# Notebook: a helical minibinder against a TPR repeat protein

A leucine near the tail end of the target gathers much of this interface around itself. In the starting model, several side chains from two binder helices converge on it. The target is a TPR repeat-containing protein from Cyanobacteriota; TPR repeats are paired helices that often serve as docking surfaces for other proteins. Structures and rankings alike are computed here; nothing has been measured at the bench.

Target sequence: MDSLFIDSLLEDLKNPEQTVRDQATRKIWHIWFQQKGVHGLSMIERSQKLMDSGEIAEAEALLTELINDQPDFAEAWNRRAFLYYTTGEYSKSLRDCRMVIQINPVHFGALHGLGLCYVAMGEYVEAIRAFHRALEIQPYSQVNQKLILECTFRLN

Starting binder, 85 residues: MPDIPDLFQLFMKVKKLAKKIMRKTTSDDIKSTIRSIMRELIEKMLDFYDNNDDDDEDEEEIEELSRLLKRSYKTLKKLREEVED

The two are predicted to dock like this:
């Protein structure tokens, strides 16, 4: 994918028109989910089905195998970070969020997830930094704005 | 006309100034005043977000919040001058 095309979509996330922002968001996620083609997408979908059915250990094992085979597949790390967050394994979730951001520095989903990990760990200053990085990419994100306000309240 | 990111950027500007004053002052009265200002701002901003979603804008509420943020910023600038004296 041409870096100028991605930059154009990232700029559209800052457009005052919500329809433009929503379309850019959908296109960006489509690109990220398809980073490793049909095989990668199939594995991500299988992991989601396992999580939805409550088969958490199997989902973790599948995502860990995918990460070992394709360590530069950002979405595999991101999915395992989400799994670890939902099981309360916040240190593991935070580590996987950092790997997503290392692979893809503009991954606003992982920056949001990083902030949530810091909130869960009581690290409100670090949480604000992560949410603010997400807002640099998606300035209209009300969820990240609200989270910064809530963290600020806790520190006030 | 401010929009939602403009409101949030103005809040962050107010927060930054409040934090600078809090670090410099030993006055309990000044600290209490700043905490009260910040509490009110945060509560009104959160209430705004709870009553609006990404695709729903209320221009009157946005302008009202913008005015409150600007007044709070001016109050903090006066407090900064008092602390620096």
């Amino acid at each position: 994918m041409d870096s100028l095309f991605i930059d154009s979509l990232l700029e559209d996330l800052k457009n005052p028109e919500q329809t433009v922002r929503d379309q850019a968001t959908r296109k960006i996620w489509h690109i990220w989910f398809q980073q490793k083609g049909v095989h990668g997408l199939s594995m991500i979908e299988r992991s989601q089905k396992l999580m939805d059915s409550g088969e958490i250990a199997e989902a973790e094992a599948l995502l860990t195998e995918l990460i070992n085979d394709q360590p530069d597949f950002a979405e595999a790390w991101n999915r395992r970070a989400f799994l670890y967050y939902t099981t309360g394994e916040y240190s593991k979730s935070l580590r996987d969020c950092r790997m997503v951001i290392q692979i893809n520095p503009v991954h606003f989903g992982a920056l949001h997830g990083l902030g949530l990990c810091y909130v869960a760990m009581g690290e409100y200053v670090e949480a604000i930094r992560a949410f603010h990085r997400a807002l640099e990419i998606q300035p209209y994100s009300q969820v990240n704005q609200k989270l910064i306000l809530e963290c600020t309240f806790r520190l006030n | 006309m401010p929009d939602i990111p403009d409101l949030f950027q103005l809040f962050m500007k107010v927060k930054k100034l409040a934090k600078k004053i809090m670090r410099k002052t030993t006055s309990d009265d000044i600290k209490s005043t700043i905490r009260s200002i910040m509490r009110e701002l945060i509560e009104k901003m959160l209430d705004f977000y709870d009553n609006n979603d990404d695709d729903d804008e209320d221009e009157e509420e946005i302008e009202e919040l913008s005015r409150l943020l600007k007044r709070s910023y001016k109050t903090l600038k006066k407090l900064r001058e008092e602390v620096e004296d």

The leucine is target Leu149. Binder Phe11, Ile42, Met45, Leu46 and Tyr49 all rest against it. Nearby, binder Pro5 sits on target Pro139 and Tyr140, binder Asp50 pairs with target Lys146, and binder Arg35 reaches Asn156, the last target residue shown. The starting design is the first running best.

## 1. Binder positions 8 and 54

Two substitutions enter together: phenylalanine 8 to valine, on helix 1, and aspartate 54 to tyrosine, in a loop. Phe8 lies against target Leu135, Gln145 and Ile148, while Asp54 only grazes Gln18. The pair is predicted to bind worse, and the running best stays. Val8 keeps only Gln145, and Tyr54 now meets Gln142. The smaller valine probably covers too little of the greasy surface, though the pair cannot be separated.

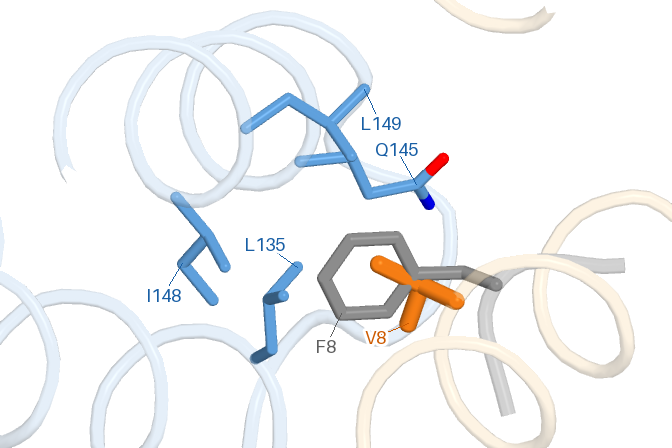
Phenylalanine 8 to valine near target Leu135, Gln145, Ile148 and Leu149; old side chain gray, new one orange, target residues blue. Here and below, any dashes link polar atoms that lie close in one sampled model; the text goes by what most predictions agree on, which may be fewer bonds.

## 2. Binder positions 11, 49 and 54

This round combines phenylalanine 11 to glutamate, tyrosine 49 to proline and aspartate 54 to glutamate. Phe11 touches Leu149. Tyr49, on helix 2, covers Gln142, Gln145, Lys146 and Leu149 and hydrogen-bonds to Gln145. Asp54 has its slight brush with Gln18. The result is a large predicted loss, so nothing is carried forward. The model finds no trustworthy placement, leaving no new contacts to read. A charge at a greasy spot and a proline within a helix are both plausible culprits.

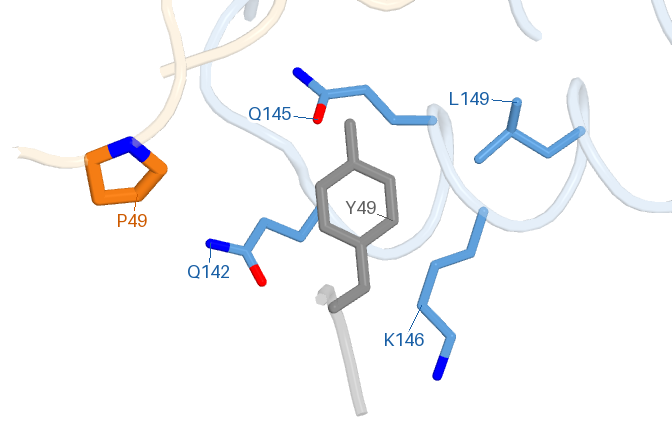
Tyrosine 49 to proline, laid onto the earlier design's pose, with target Gln142, Gln145, Lys146 and Leu149.

## 3. Binder position 38

Methionine 38 to isoleucine is a single substitution on helix 2. Met38 has only a marginal contact with target Asn156. The variant ranks higher in the predictions and becomes the running best. Ile38 rests firmly on Asn156; elsewhere, Phe8 reaches Leu149 and Lys15 hydrogen-bonds to Thr152. The likely reason is that the stiffer, branched side chain suits this spot better.

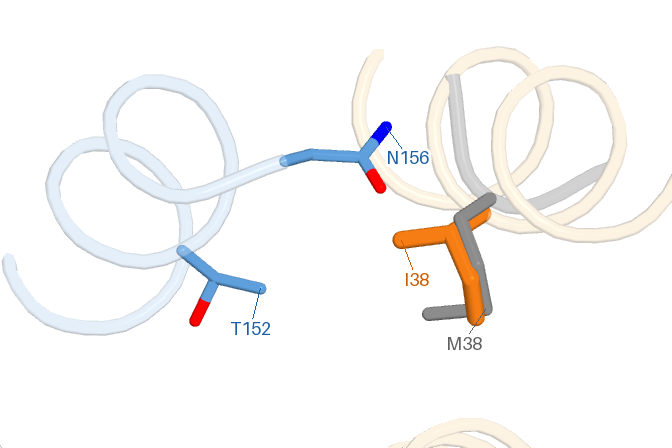
Methionine 38 to isoleucine beside target Thr152 and Asn156.

## 4. Binder position 55

Aspartate 55 to serine changes a loop residue. Asp55 forms a salt bridge with target Arg21 and a hydrogen bond to the backbone of Gln18. Predicted binding is about the same, and the running best is kept. Ser55 holds no steady contact with the target. Perhaps the charge pair earns little because both partners are also well served by water.

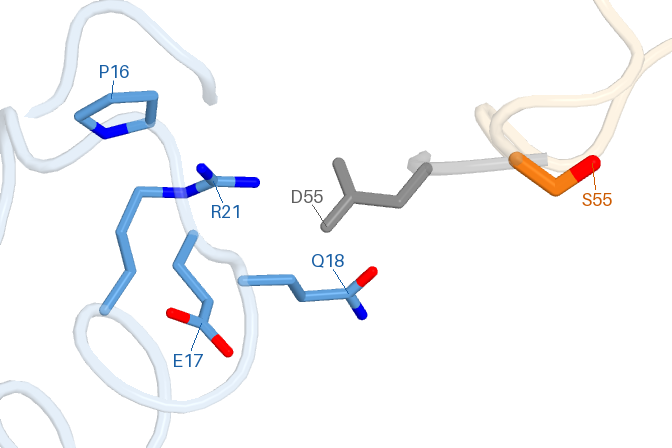
Aspartate 55 to serine, with target Pro16, Glu17, Gln18 and Arg21.

## 5. Binder positions 38 and 54

Isoleucine 38 to histidine joins aspartate 54 to glutamine. Ile38 rests on Asn156, and Asp54 now lies against Gln18. Together they are predicted to weaken binding greatly, so both are dropped. His38 hydrogen-bonds to Asn156 and Gln54 grazes Gln142, but Arg35 loses its contacts with Asn156 and Phe8 loses Leu149. Polar histidine may be a poor exchange for greasy isoleucine, though glutamine's share is unknown.

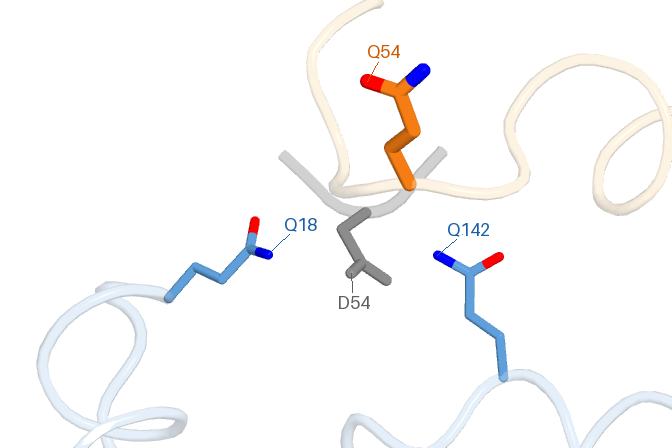
Aspartate 54 to glutamine, with target Gln18 and Gln142.

## 6. Binder position 3

Aspartate 3 to glutamate lengthens an acidic side chain in the loop before helix 1. Asp3 hydrogen-bonds to target Tyr140 and lies against it. The predicted ranking hardly moves, and the running best remains. Glu3 has no lasting target contact, while Pro5 loses Pro139 and Tyr49 loses Gln142. The contacts do not explain why these losses cost so little.

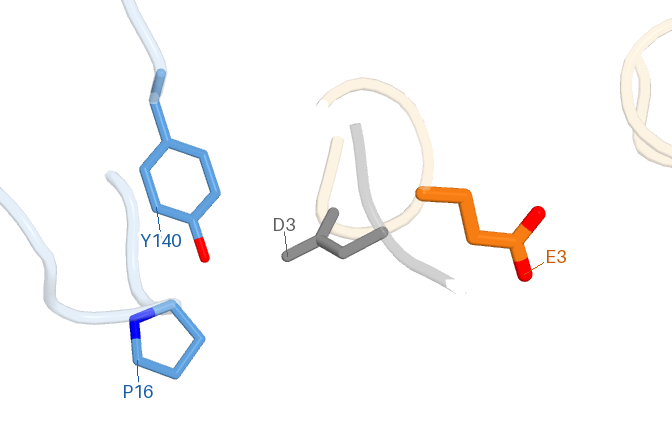
Aspartate 3 to glutamate near target Pro16 and Tyr140.

## 7. Binder position 35

Arginine 35 to asparagine is a substitution on helix 2. Arg35 lies against target Asn156, and its backbone hydrogen-bonds to the same residue. The variant is predicted to bind worse and is set aside. Asn35 only skims Asn156, and neighboring Ile38 also loses its hold there. Asparagine is shorter and uncharged, so lost reach or lost charge could be responsible.

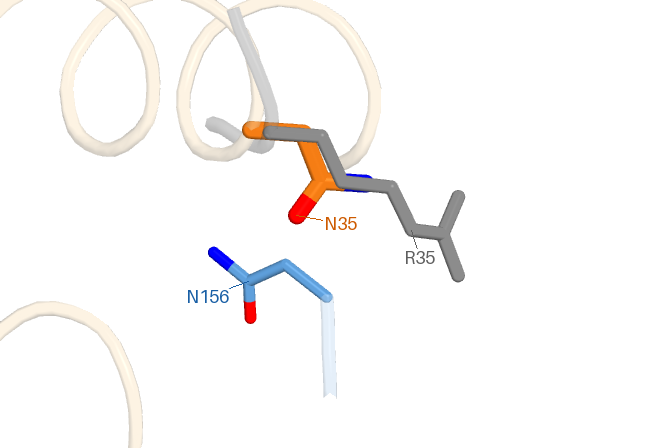
Arginine 35 to asparagine beside target Asn156.

## 8. Binder positions 22 and 49

Methionine 22 to lysine, on helix 1, comes with tyrosine 49 to leucine, on helix 2. Met22 has no steady target contact. Tyr49 covers Gln142, Gln145, Lys146 and Leu149 and hydrogen-bonds to Gln145. The pair is predicted to strengthen binding, and both substitutions carry forward in a new running best. Lys22 grazes Asn156; Leu49 keeps Gln142, Gln145 and Lys146 but loses Leu149 and the hydrogen bond. Fewer contacts do not explain a gain, and neither change can be credited alone.

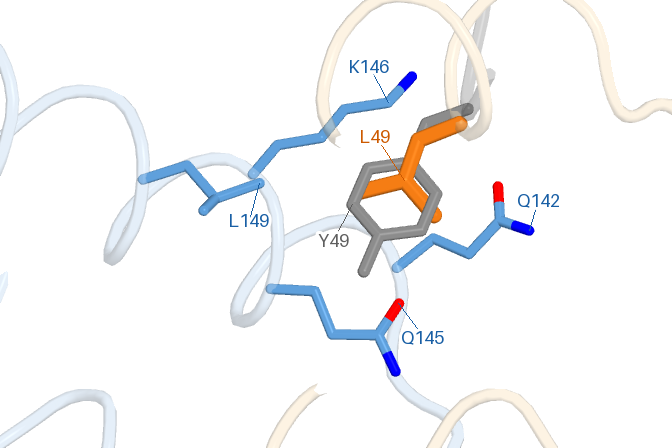
Tyrosine 49 to leucine over target Gln142, Gln145, Lys146 and Leu149.

## 9. Binder position 42

Isoleucine 42 to proline falls in the middle of helix 2. Ile42 touches target Leu149, Thr152 and Phe153. A large predicted loss follows, and the running best is unchanged. Pro42 still meets Leu149 and Thr152, but Arg35 lets go of Asn156, and Lys19 comes near the like-charged Arg129. Proline lacks the backbone hydrogen that helices use for bonding, so a disturbed helix is the likely cause.

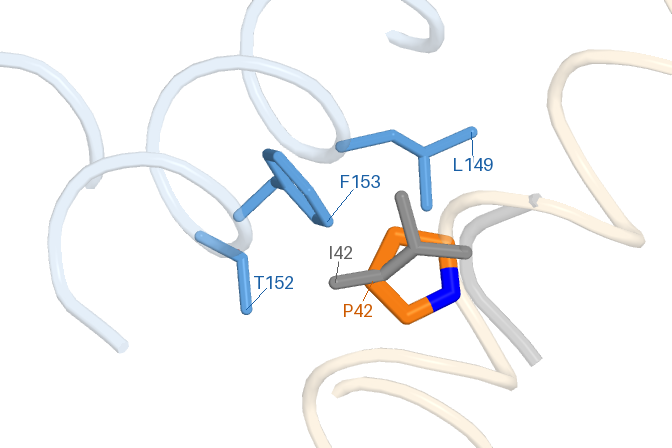
Isoleucine 42 to proline with target Leu149, Thr152 and Phe153.

## 10. Binder positions 5, 42 and 43

Three substitutions go in: proline 5 to leucine, isoleucine 42 to tyrosine and glutamate 43 to leucine. Pro5 rests on Pro139 and Tyr140, Ile42 on Leu149, Thr152 and Phe153, and Glu43 just brushes Phe153. The trio ranks lower in the predictions and is not kept. The whole pose shifts: Leu5 skims His132 and Leu135, Tyr42 holds Leu149 and Phe153, and Leu43 has no steady contact. Bulky tyrosine may fit badly where isoleucine sat, but the shift blurs each change's part.

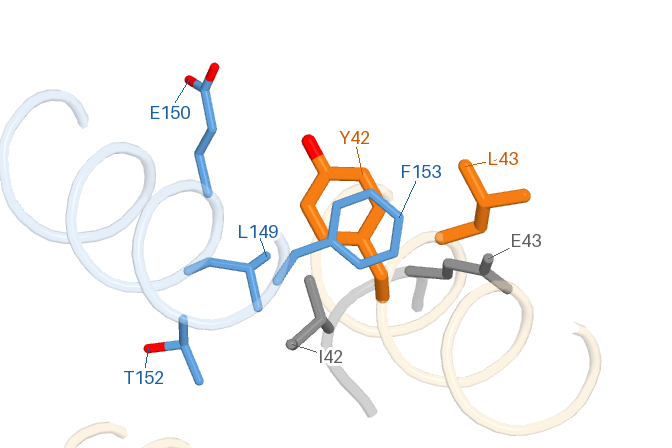
Isoleucine 42 to tyrosine and glutamate 43 to leucine near target Leu149, Glu150, Thr152 and Phe153.

## 11. Binder position 5

Proline 5 to phenylalanine is tested alone, near the start of helix 1. Pro5 sits on target Pro139 and Tyr140. Predicted binding weakens, and proline stays. Phe5 touches the same two residues, and Lys15 even gains a hydrogen bond to Thr152. The contacts therefore do not account for the drop; proline's rigidity at the helix start may matter.

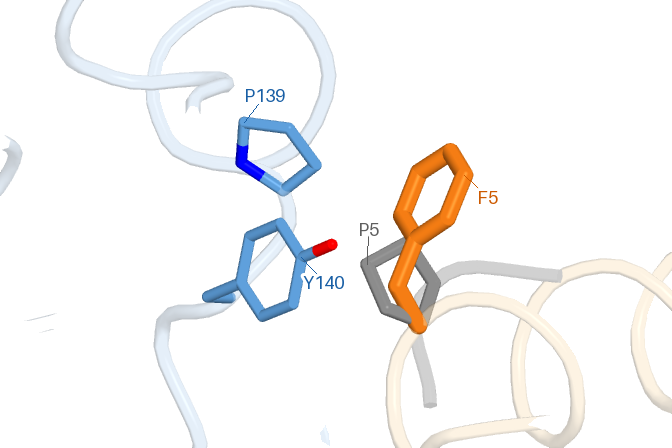
Proline 5 to phenylalanine over target Pro139 and Tyr140.

## 12. Binder position 46

Leucine 46 to glycine removes a whole side chain from helix 2. Leu46 lies against Lys146, Leu149 and Glu150. The variant is predicted to bind far worse, leaving the running best in place. No reliable pose emerges, so its contacts cannot be described. Glycine offers no greasy surface and also loosens helices, either of which could explain the loss.

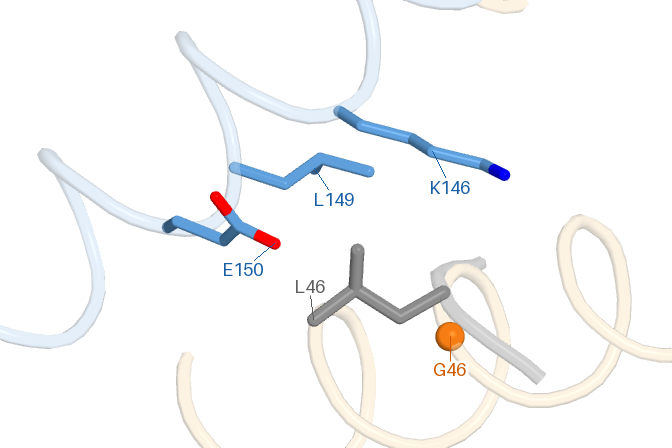
Leucine 46 to glycine, laid onto the earlier design's pose, with target Lys146, Leu149 and Glu150.

## 13. Binder positions 8, 15 and 46

Phenylalanine 8 to tryptophan, lysine 15 to tyrosine and leucine 46 to phenylalanine arrive together. Phe8 touches Leu135, Gln145 and Leu149; Lys15 touches Thr152; Leu46 touches Lys146, Leu149 and Glu150. The trio brings a predicted gain, and all three carry forward as the running best. Trp8 adds Ile148, Tyr15 moves to Ile128, and Phe46 keeps Lys146 and Leu149. Meanwhile Asp3 loses Tyr140 and Asp50 loses Lys146. Broader aromatic cover probably outweighs those polar losses, with the credit shared.

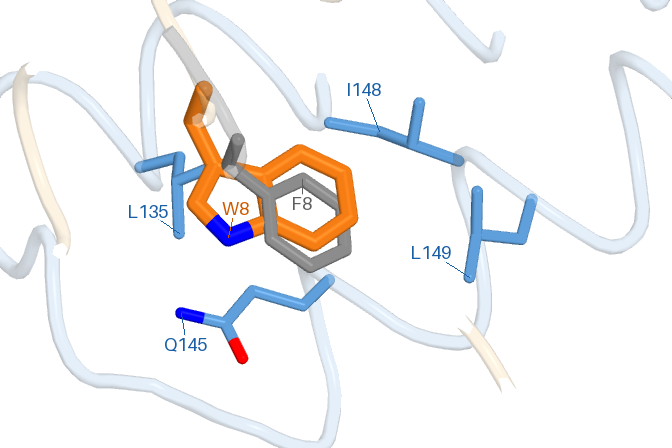
Phenylalanine 8 to tryptophan among target Leu135, Gln145, Ile148 and Leu149.

## 14. Binder positions 5, 15 and 49

The substitutions are proline 5 to aspartate, tyrosine 15 to lysine and leucine 49 to tryptophan. Pro5 covers Pro139 and Tyr140, Tyr15 meets Ile128, and Leu49 covers Gln142, Gln145 and Lys146. Predicted binding falls sharply, and none is retained. The model gives no dependable pose. Charges replacing two greasy contacts may contribute, as may tryptophan's bulk; the round cannot divide the blame.

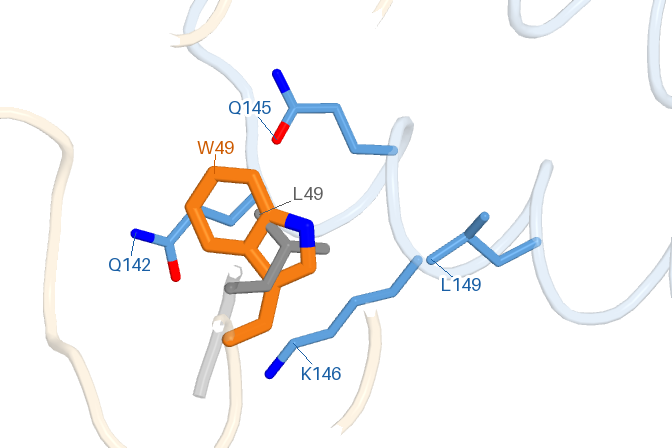
Leucine 49 to tryptophan, with target Gln142, Gln145, Lys146 and Leu149.

## 15. Binder position 62

Isoleucine 62 to alanine lies on helix 3, away from the target, which Ile62 does not touch. Even so, it is predicted to bind far worse, and isoleucine is kept. Ala62 makes no contact either, yet the interface rearranges: Phe11 loses Ile148 and Thr152, while Asp3 regains Tyr140 and Asp50 regains Lys146. Ile62 may help hold the binder's own helices together, a job small alanine would do less well.

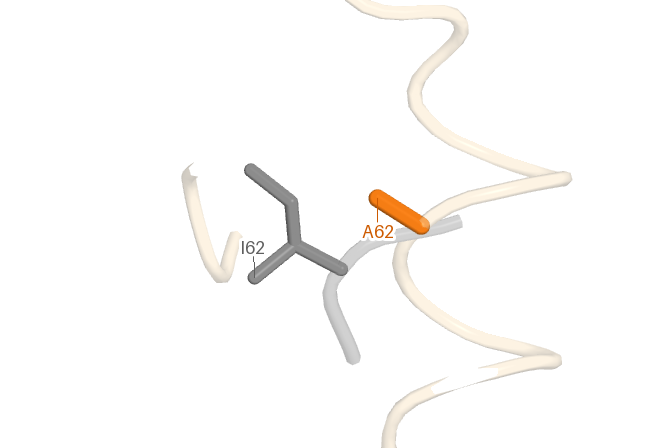
Isoleucine 62 to alanine on helix 3, with no target residue close enough to be drawn.

## 16. Binder positions 42, 54 and 55

Isoleucine 42 to valine is joined by aspartate 54 to glutamate and aspartate 55 to glutamate. Ile42 touches Thr152 and Phe153, Asp54 has no steady contact, and Asp55 lies on Gln18 and pairs with Arg21. The predictions see no real difference, so the running best stands. Val42 touches Leu149 and Thr152, and both glutamates only skim Gln18. Valine resembles isoleucine closely, which fits the flat result.

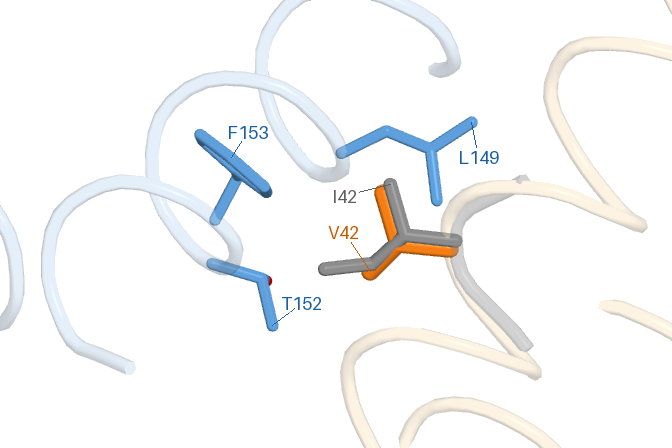
Isoleucine 42 to valine beside target Leu149, Thr152 and Phe153.

## 17. Binder position 35

Arginine 35 to phenylalanine returns to helix 2. Arg35 rests on Asn156 and hydrogen-bonds to it through its backbone. The substitution ranks lower in the predictions and is declined. Phe35 still rests on Asn156 but without that bond, although Lys22 gains one to the same residue. Like asparagine earlier, phenylalanine lacks arginine's positive charge, a possible common cause.

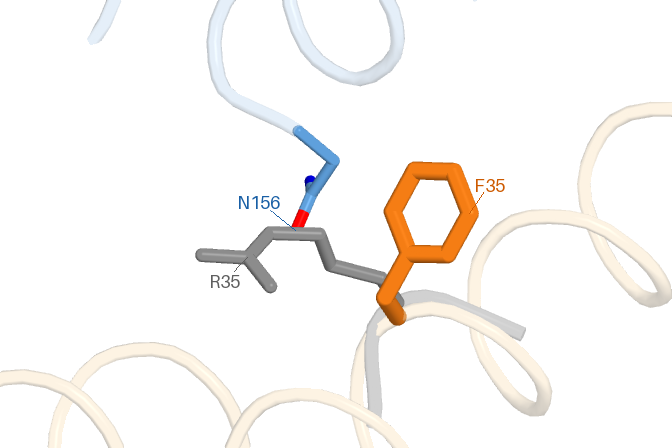
Arginine 35 to phenylalanine beside target Asn156.

## 18. Binder position 12

Methionine 12 to leucine swaps one greasy side chain for another on helix 1. Met12 touches target Ile128 and His132. The result is a predicted loss, and methionine remains. Leu12 keeps His132 but trades Ile128 for Ile148. Leucine is shorter and less flexible, which may explain the lost reach.

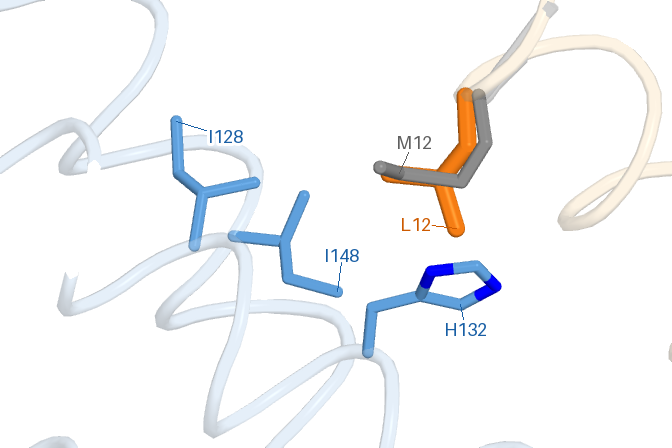
Methionine 12 to leucine near target Ile128, His132 and Ile148.

## The final design

The overall best is the design from round 13, carrying tryptophan 8, tyrosine 15, lysine 22, isoleucine 38, phenylalanine 46 and leucine 49. It is predicted to bind far better than the starting design, with a confidently modelled interface.

Final binder: MPDIPDLWQLFMKVYKLAKKIKRKTTSDDIKSTIRSIIRELIEKMFDFLDNNDDDDEDEEEIEELSRLLKRSYKTLKKLREEVED

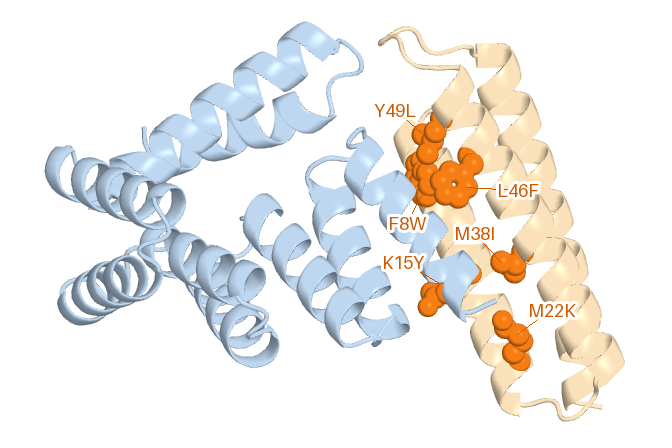
The whole final complex, target pale blue and binder pale orange, with side chains that differ from the start as orange spheres.

## What this target wants from a binder

The predictions favor a broad greasy face from helices 1 and 2, laid over target Leu149 and its neighbors Leu135, Ile148 and Phe153. At binder position 8, a large aromatic looks best: tryptophan belongs to a gaining set, valine to a losing one. Position 46 wants greasy bulk, and glycine alone is very costly. Position 42 suits a branched greasy residue; valine appears tolerable, proline does not. Leucine at 49 and tyrosine at 15 sit in improved designs, but their individual worth is unproven.

Toward the target's end, isoleucine 38 and arginine 35 are the favored partners for Asn156. At the other edge, proline 5 is best left alone over Pro139 and Tyr140, and methionine 12 outranks leucine beside Ile128 and His132.

The acidic loop contacts matter less: losing those of Asp3 or Asp55 changes little. What to avoid is proline or glycine inside helix 2, and probably charge on the greasy face. Residues that never touch the target deserve care too, since trimming isoleucine 62 is predicted to cost as much as damaging the interface itself.